# Mutations in a minibinder for a Bacteroidia histidine kinase

The target is a histidine kinase from Bacteroidia, possibly one domain of the full protein.

Target sequence: MTELALHILDIAQNSIRAKASMVEITIAEEPQQDRYVIEILDNGPGMDEHTLTRVGDPFFTSRTTRKVGLGIPLFRQNAELAGGALQIESEPGKGTHLKAIFGFHHVDRPILGDMAGTLLILMTNENQTEIVYKHQTPKGDYEFDSREVKKVLEGASINSPGIRNFLLEMIRENLEQIQISE

Starting minibinder sequence: MSKKKKDKKKKKDKKRKKREEEEREKAAERFGDRFEPKLVESLLDDGLDAKEVEKIIKKLAKLWLKFMHFRR

The predicted pose of the binder on its target:
Amino acid sequence: MTELALHILDIAQNSIRAKASMVEITIAEEPQQDRYVIEILDNGPGMDEHTLTRVGDPFFTSRTTRKVGLGIPLFRQNAELAGGALQIESEPGKGTHLKAIFGFHHVDRPILGDMAGTLLILMTNENQTEIVYKHQTPKGDYEFDSREVKKVLEGASINSPGIRNFLLEMIRENLEQIQISE
Amino acid sequence: MSKKKKDKKKKKDKKRKKREEEEREKAAERFGDRFEPKLVESLLDDGLDAKEVEKIIKKLAKLWLKFMHFRR
């Protein structure tokens, strides 16, 4: 079962390749409503109806990819297996909004996985796309914003081992503080 | 509001502020213990001078404390 962070990485990388200036990733954990909600919103060029239909088509994505990507069809399949659904809204010039819903308590809901590592990969992109990550649980909420990190690191490389380790640990500890299980 | 209710609210606010101050102090101590030596070493190894390193360390400490603050 593919972890949710890998799906998030794959989808957000599409927004980066499309030259979005910002990608916002939101996770809302709502155990009382039996919902685990992931939203990925970008302000990129968007998609017309033909392109939008193609990216949701498993035959199109498997036949046209020069690299192995997870794609929207697998993400939708995993949401549906967990009692949820996946919706995509997009218009040319207005960006793209993906929303995936999982049953929070469903045995087939994949684990989140390594969001800290995922965020570091996403924020070190060559297209200078900014990454905002918001995670909400009944214990609290956490927000990561690549713009604030870049202000702090002006003059230093994010690839410095000490800085990478610091960012990973900072994100992981904040996520652990709001974790409702384990 | 009676004196008893005003005193109880003032005491509750003082206790809450003390707890918040203690948590902020613990977060700053963890930053210094866990991260500062490795950050200094790594930045010096990358060729930054001592003033550049100190400036960046101070900014990273502020970032750490900002994200470790209570969110309500």

All structures and binding effects described here are computed predictions, and nothing has been measured.

1. The first mutant carries L39H+L63M and is predicted to bind much worse than the starting design, which remains the running best. In the starting design, L39 on helix 1 lies against the target's I163 and F166, while L63 on helix 2 covers V149, V152 and M170. The model cannot place the mutant reliably, so its new contacts cannot be read. Histidine is more polar than leucine, which probably suits the greasy I163/F166 surface poorly, but the two mutations are not separated.

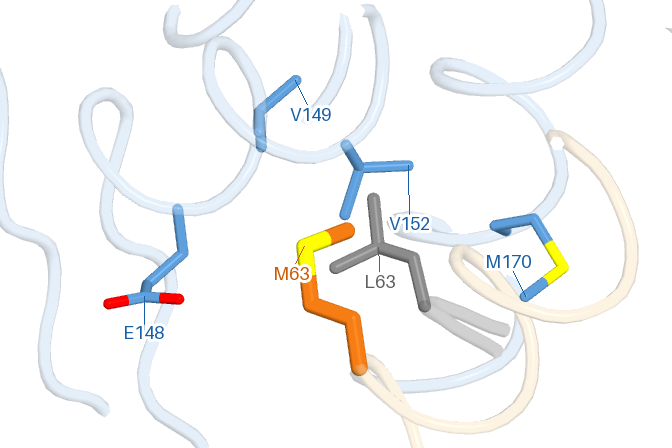
Close-up of L63M, with the old side chain in gray, the new one in orange and the target's E148, V149, V152 and M170 in blue. These views use one predicted model apiece and draw its polar contacts as dashes; the text counts only contacts that most of the models share.

2. F31G+L48T+F67L comes next, and predicted affinity is far lower; the running best is unchanged. Before mutation, F31 on helix 1 rests on the target's F166, L48 in the loop touches A156, and F67 near the end of helix 2 spans Y142, E143, F144 and M170. Again the mutant has no reliable placement. All three changes remove nonpolar bulk, a likely common cost, though no single one can be blamed.

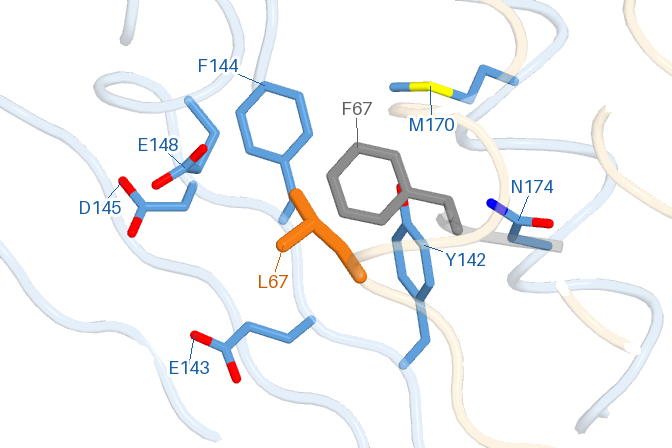
Close-up of F67L, with the target's Y142, E143, F144, D145, E148, M170 and N174 drawn.

3. A61K, a single mutation on helix 2, is predicted to bind better and becomes the running best. Neither A61 nor K61 holds a steady contact with the target. Elsewhere, the binder's R30 gains a salt bridge with the target's E173, while L63 loses V152 and F67 loses M170. The contacts at position 61 therefore do not explain the gain.

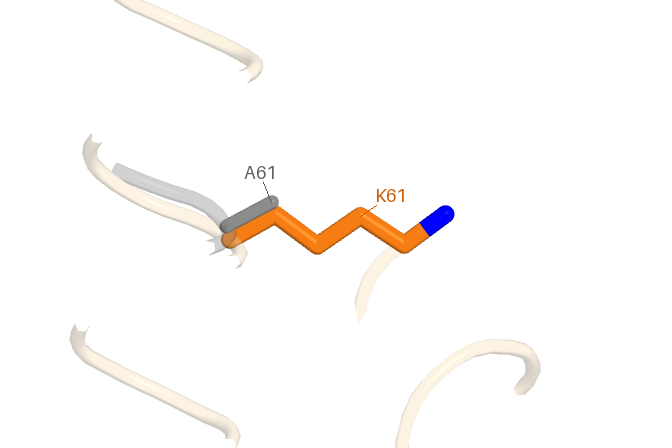
Close-up of A61K, where no target residue is close enough to be drawn.

4. With F31M+K38Y+L63F, the modelled interface deteriorates badly, and A61K stays the running best. M31 exchanges the target's F166 for E173. Y38, like K38, only grazes G162. F63 reaches E148, V149, V152 and M170, where L63 had touched M170 alone. The R30 salt bridge with E173 disappears, as does L39's contact with G162. Swapping an aromatic neighbor for a charged one may hurt M31, but the wider reach of F63 shows that more contacts need not mean stronger predicted binding.

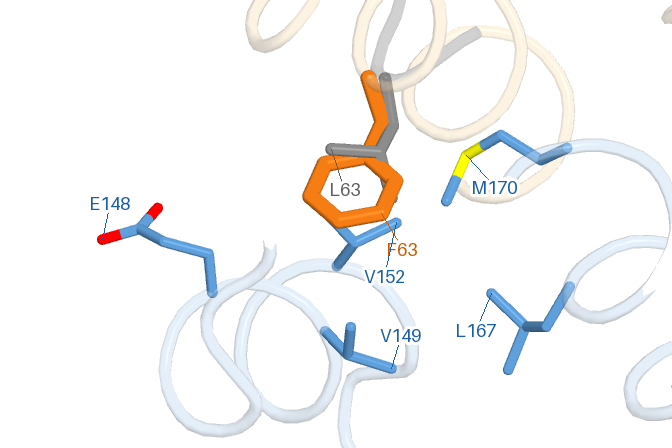
Close-up of L63F, with the target's E148, V149, V152, L167 and M170 drawn.

5. R71Y, tested alone on the short strand after helix 2, is expected to reduce affinity, so it is not kept. Neither R71 nor Y71 has a steady target contact. W64 gains E169 and F67 gains M170, but R30 loses its salt bridge with the target's E173. That lost charge pairing is one possible cost; position 71 itself offers no direct explanation.

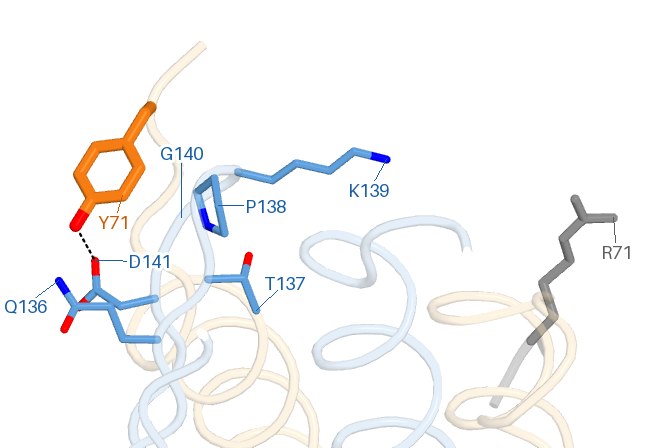
Close-up of R71Y, the old binder laid onto the new pose, with the target's Q136, T137, P138, K139, G140 and D141 drawn.

6. The next mutant pairs W64Y with the same R71Y, and predicted binding is stronger than the running best, which it replaces. On helix 2, Y64 keeps W64's contacts with the target's F166, M170 and E173 and adds a hydrogen bond to E173. Y71 still has no steady contact. Because R71Y alone was predicted to be worse, W64Y appears to supply the improvement in this background. Tyrosine's hydroxyl, which lets an aromatic ring also bond to an acid, is a plausible reason.

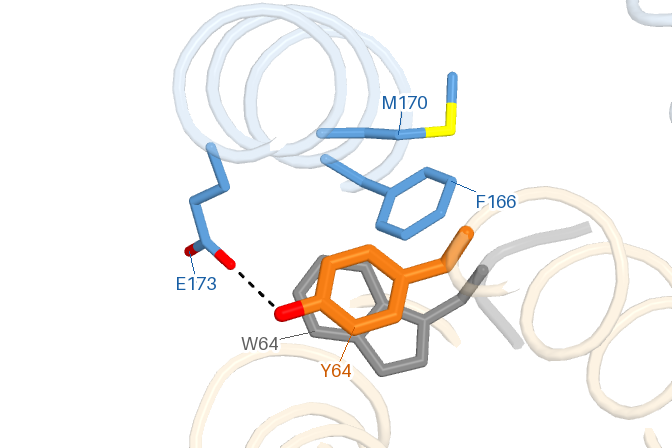
Close-up of W64Y, with the target's F166, M170 and E173 drawn.

7. R24N+A27R+D46H, all on helix 1, is predicted to bind worse than the running best, which stands. N24, like R24, has no steady contact, while R27 newly meets the target's Q177. H46 keeps D46's hydrogen bond to the backbone of S157, adds one to S160, and touches A156 and S157. The binder's R34 loses its salt bridge with E169, a possible cost. H46 itself looks well accommodated, so the contacts do not single out a culprit.

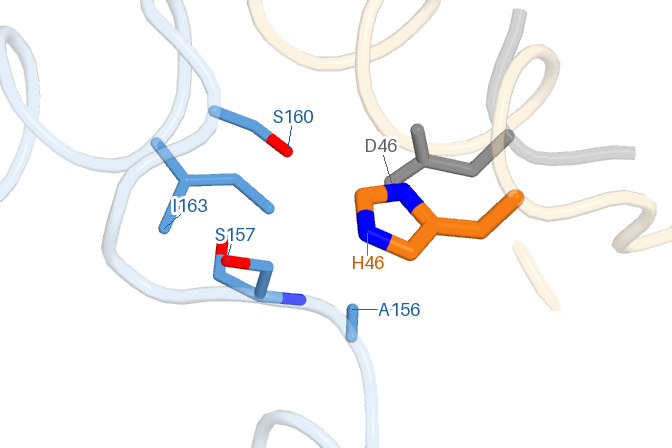
Close-up of D46H, with the target's A156, S157, S160 and I163 drawn.

8. For L39N+D46P+L48M, predicted affinity is far lower, and the running best does not change. N39 loses the target's I163 and F166, P46 loses the hydrogen bond to the backbone of S157, and M48 makes only a glancing contact with A156. The whole binder also shifts, with S42 losing its hydrogen bond to the backbone of G162. Polar asparagine is probably a poor partner for I163 and F166, while proline's side chain cannot replace aspartate's hydrogen bond.

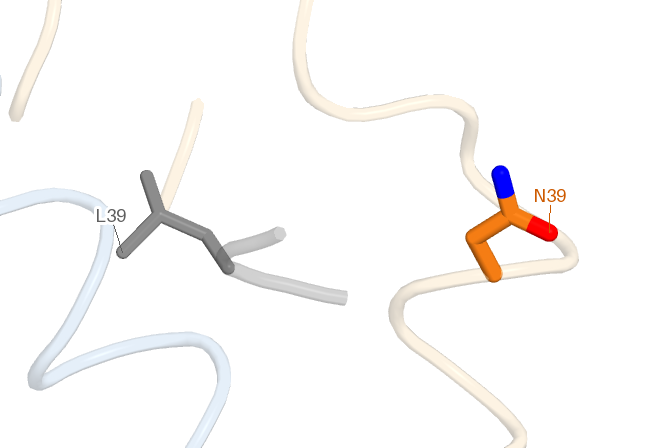
Close-up of L39N, the old binder laid onto the new pose, where no target residue is close enough to be drawn.

9. R34K+L48M+K59R leaves predicted affinity about the same, and the mutant is not carried forward. K34 on helix 1 keeps R34's salt bridges with the target's E169 and E173; R59 on helix 2 keeps K59's contact with V152; M48 settles more firmly on A156. Against this, D46 loses its hydrogen bond to S157 and L63 loses V149. Preserving the positive charges at 34 and 59 probably helps explain the small net effect.

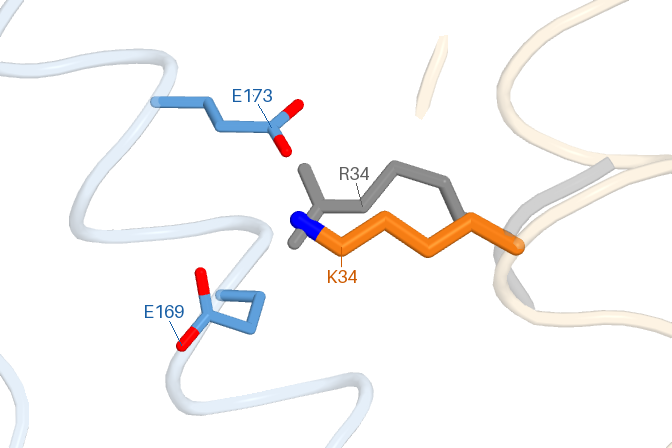
Close-up of R34K, with the target's E169 and E173 drawn.

10. L39N returns, now as L39N+R72G, and the mutant is predicted to bind much worse; the running best holds. N39 again loses the target's I163 and F166. In the C-terminal loop, G72 has no side chain to replace R72's hydrogen bond to the backbone of K139. The binder shifts, R34 loses E169 and S42 loses G162. The polar swap at 39 is a likely contributor, since it accompanies a large predicted loss with different partners, but it is never tested alone.

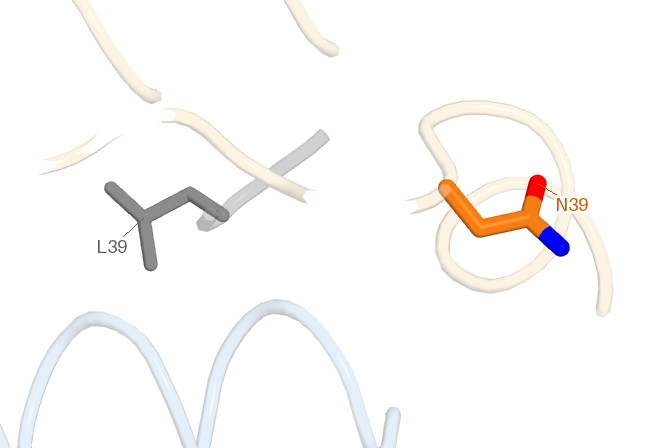
Close-up of L39N, the old binder laid onto the new pose, where no target residue is close enough to be drawn.

11. F31L+D46H+H69K improves the modelled interface and becomes the new running best. L31 touches the target's F166, E169 and M170, where F31 met only F166. H46 shows the same added contacts with A156, S157 and S160 as before. K69, on the terminal strand, forms a backbone-to-backbone hydrogen bond with D141 and lies against D141 and E143, where its positive charge should be welcome. R30 loses its salt bridge with E173, evidently an affordable loss here. The three contributions cannot be separated.

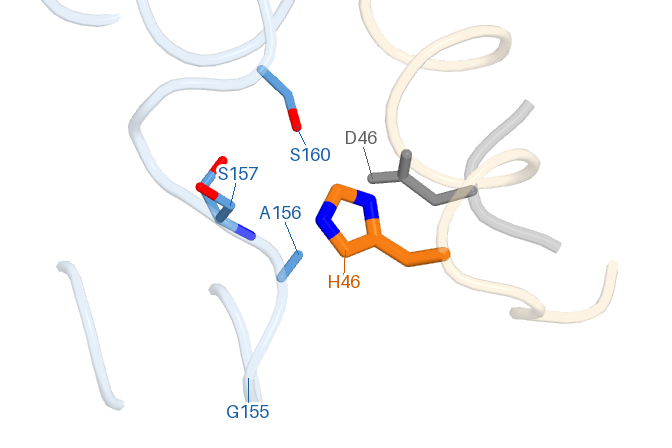
Close-up of D46H, with the target's G155, A156, S157 and S160 drawn.

12. Predicted binding is weaker for A27R+F35L+L48F, so the running best is retained. L35 on helix 1 keeps the target's F166 and E169 but loses N165. R27 reaches Q177 just as R24 lets go of it, and F48 finds E154. I56 also loses L153, and R72 loses K139. Leucine, smaller than phenylalanine and not aromatic, may cover this patch less fully, though the other mutations could share the cost.

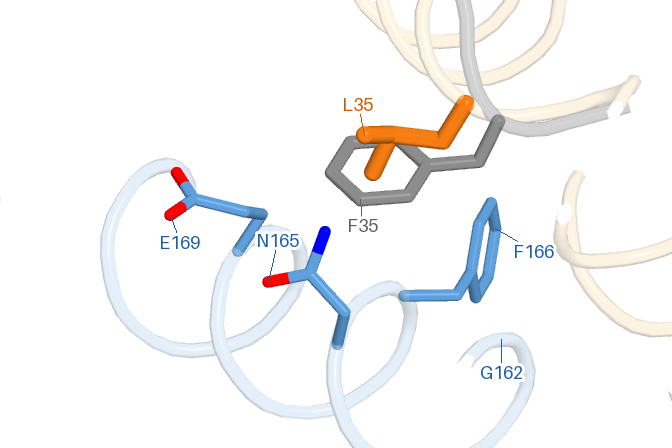
Close-up of F35L, with the target's G162, N165, F166 and E169 drawn.

13. L43D+L60E is expected to reduce affinity severely, leaving the running best in place. L43 on helix 1 sits against the target's I163, and L60 on helix 2 against V152, L153 and F166. The mutant cannot be placed with confidence. Putting negative charges where leucines meet nonpolar side chains is the probable problem, although the pair does not show which acid matters more.

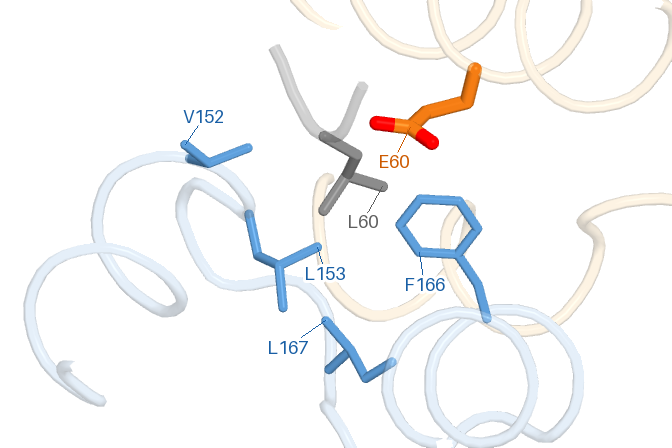
Close-up of L60E, the mutant laid onto the earlier design's pose, with the target's V152, L153, F166 and L167 drawn.

14. R24W+L39M+L63A fares much worse in prediction, and nothing is carried forward. R24 had touched the target's Q177, L39 had covered I163 and F166, and L63 had covered E148, V149 and V152. No trustworthy placement emerges for the mutant. Alanine at 63 probably leaves nonpolar surface uncovered, but M39 and W24 change at the same time.

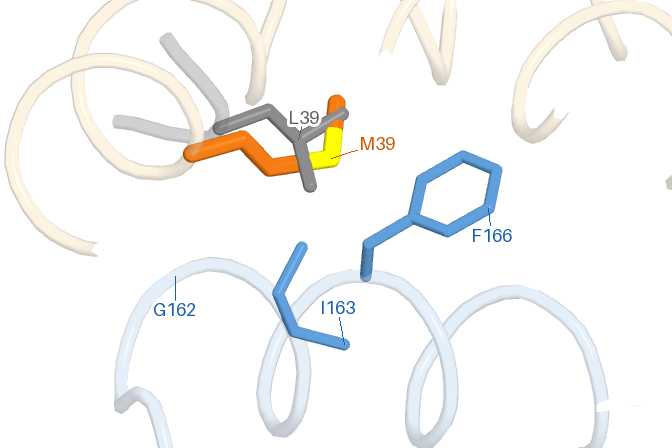
Close-up of L39M, with the target's G162, I163 and F166 drawn.

15. The modelled interface deteriorates sharply with I56V+L60A+F70V, and the running best survives. V56 still meets the target's L153, but A60 keeps only F166, losing V152 and L153. On the terminal strand, V70 loses F70's contact and backbone-to-backbone hydrogen bond with D141. The smaller side chain at 60 likely gives up useful nonpolar contact, alongside the loss at 70.

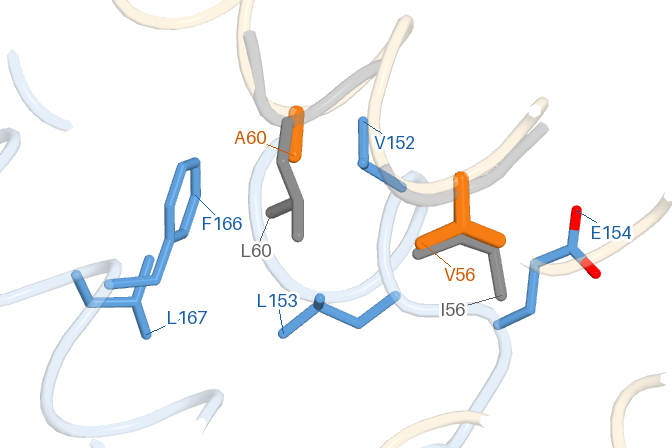
Close-up of L60A and I56V, with the target's V152, L153, E154, F166 and L167 drawn.

16. R24W+F35D+I56V is predicted to bind far worse than the running best. W24 still touches the target's Q177, and V56 only skims V152 and L153. D35 trades F35's contacts with N165, F166 and E169 for one hydrogen bond to N165. Y64 also loses its hydrogen bonds to E173 and Q177. An acid at 35 gives up nonpolar contact and brings negative charge toward E169, a likely penalty.

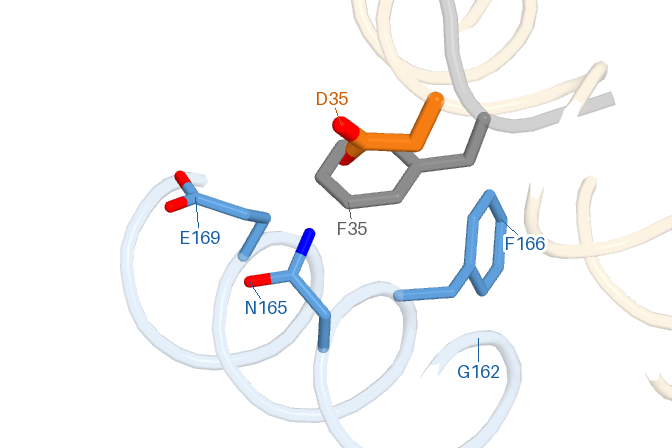
Close-up of F35D, with the target's G162, N165, F166 and E169 drawn.

The overall best is therefore the mutant from paragraph 11, carrying F31L+D46H+A61K+W64Y+H69K+R71Y relative to the start. Its predicted binding is far stronger than the starting design's.

Final minibinder sequence: MSKKKKDKKKKKDKKRKKREEEEREKAAERLGDRFEPKLVESLLDHGLDAKEVEKIIKKLKKLYLKFMKFYR

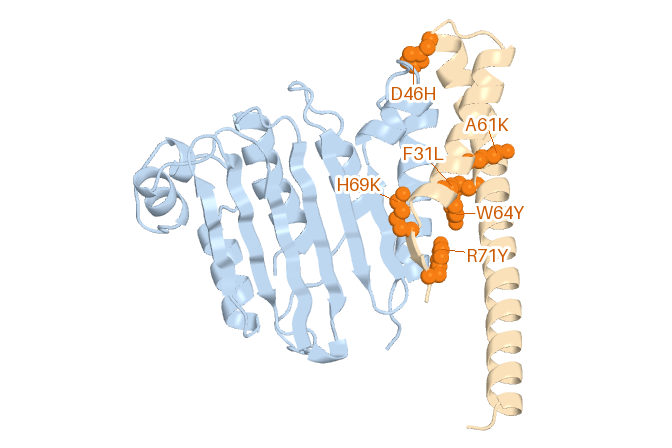
The whole final complex, with the target in pale blue, the binder in pale orange and the side chains that differ from the start shown as orange spheres.

**What this target wants from a binder**

The predictions favor two helices presenting a nonpolar face. Leucines at 39, 43, 60 and 63 serve the target's I163, F166, V152, L153 and V149; every replacement tried there came with a large predicted loss, though always in company. At 63, methionine, phenylalanine and alanine all appear in failing mutants, so size alone is no guide. Phenylalanine looks preferable at 35 and 67, with the same caution about grouped mutations. At 31, leucine belongs to an improved mutant, while glycine and methionine belong to much weaker ones.

Around this core, polar groups should match their neighbors. Tyrosine at 64 has the clearest support, pairing ring contacts with a hydrogen bond to E173. Histidine at 46 fits the A156–S160 loop, but its mutants went both ways. Positive charge suits 34, 59, 66 and 69, near the target's acids E169, E154, E148, and D141 with E143. R72 is best kept for its contacts with K139 and D141.

The predictions advise against acids or other polar groups in the leucine face, against trimming its side chains, and against judging a mutation by its number of contacts alone.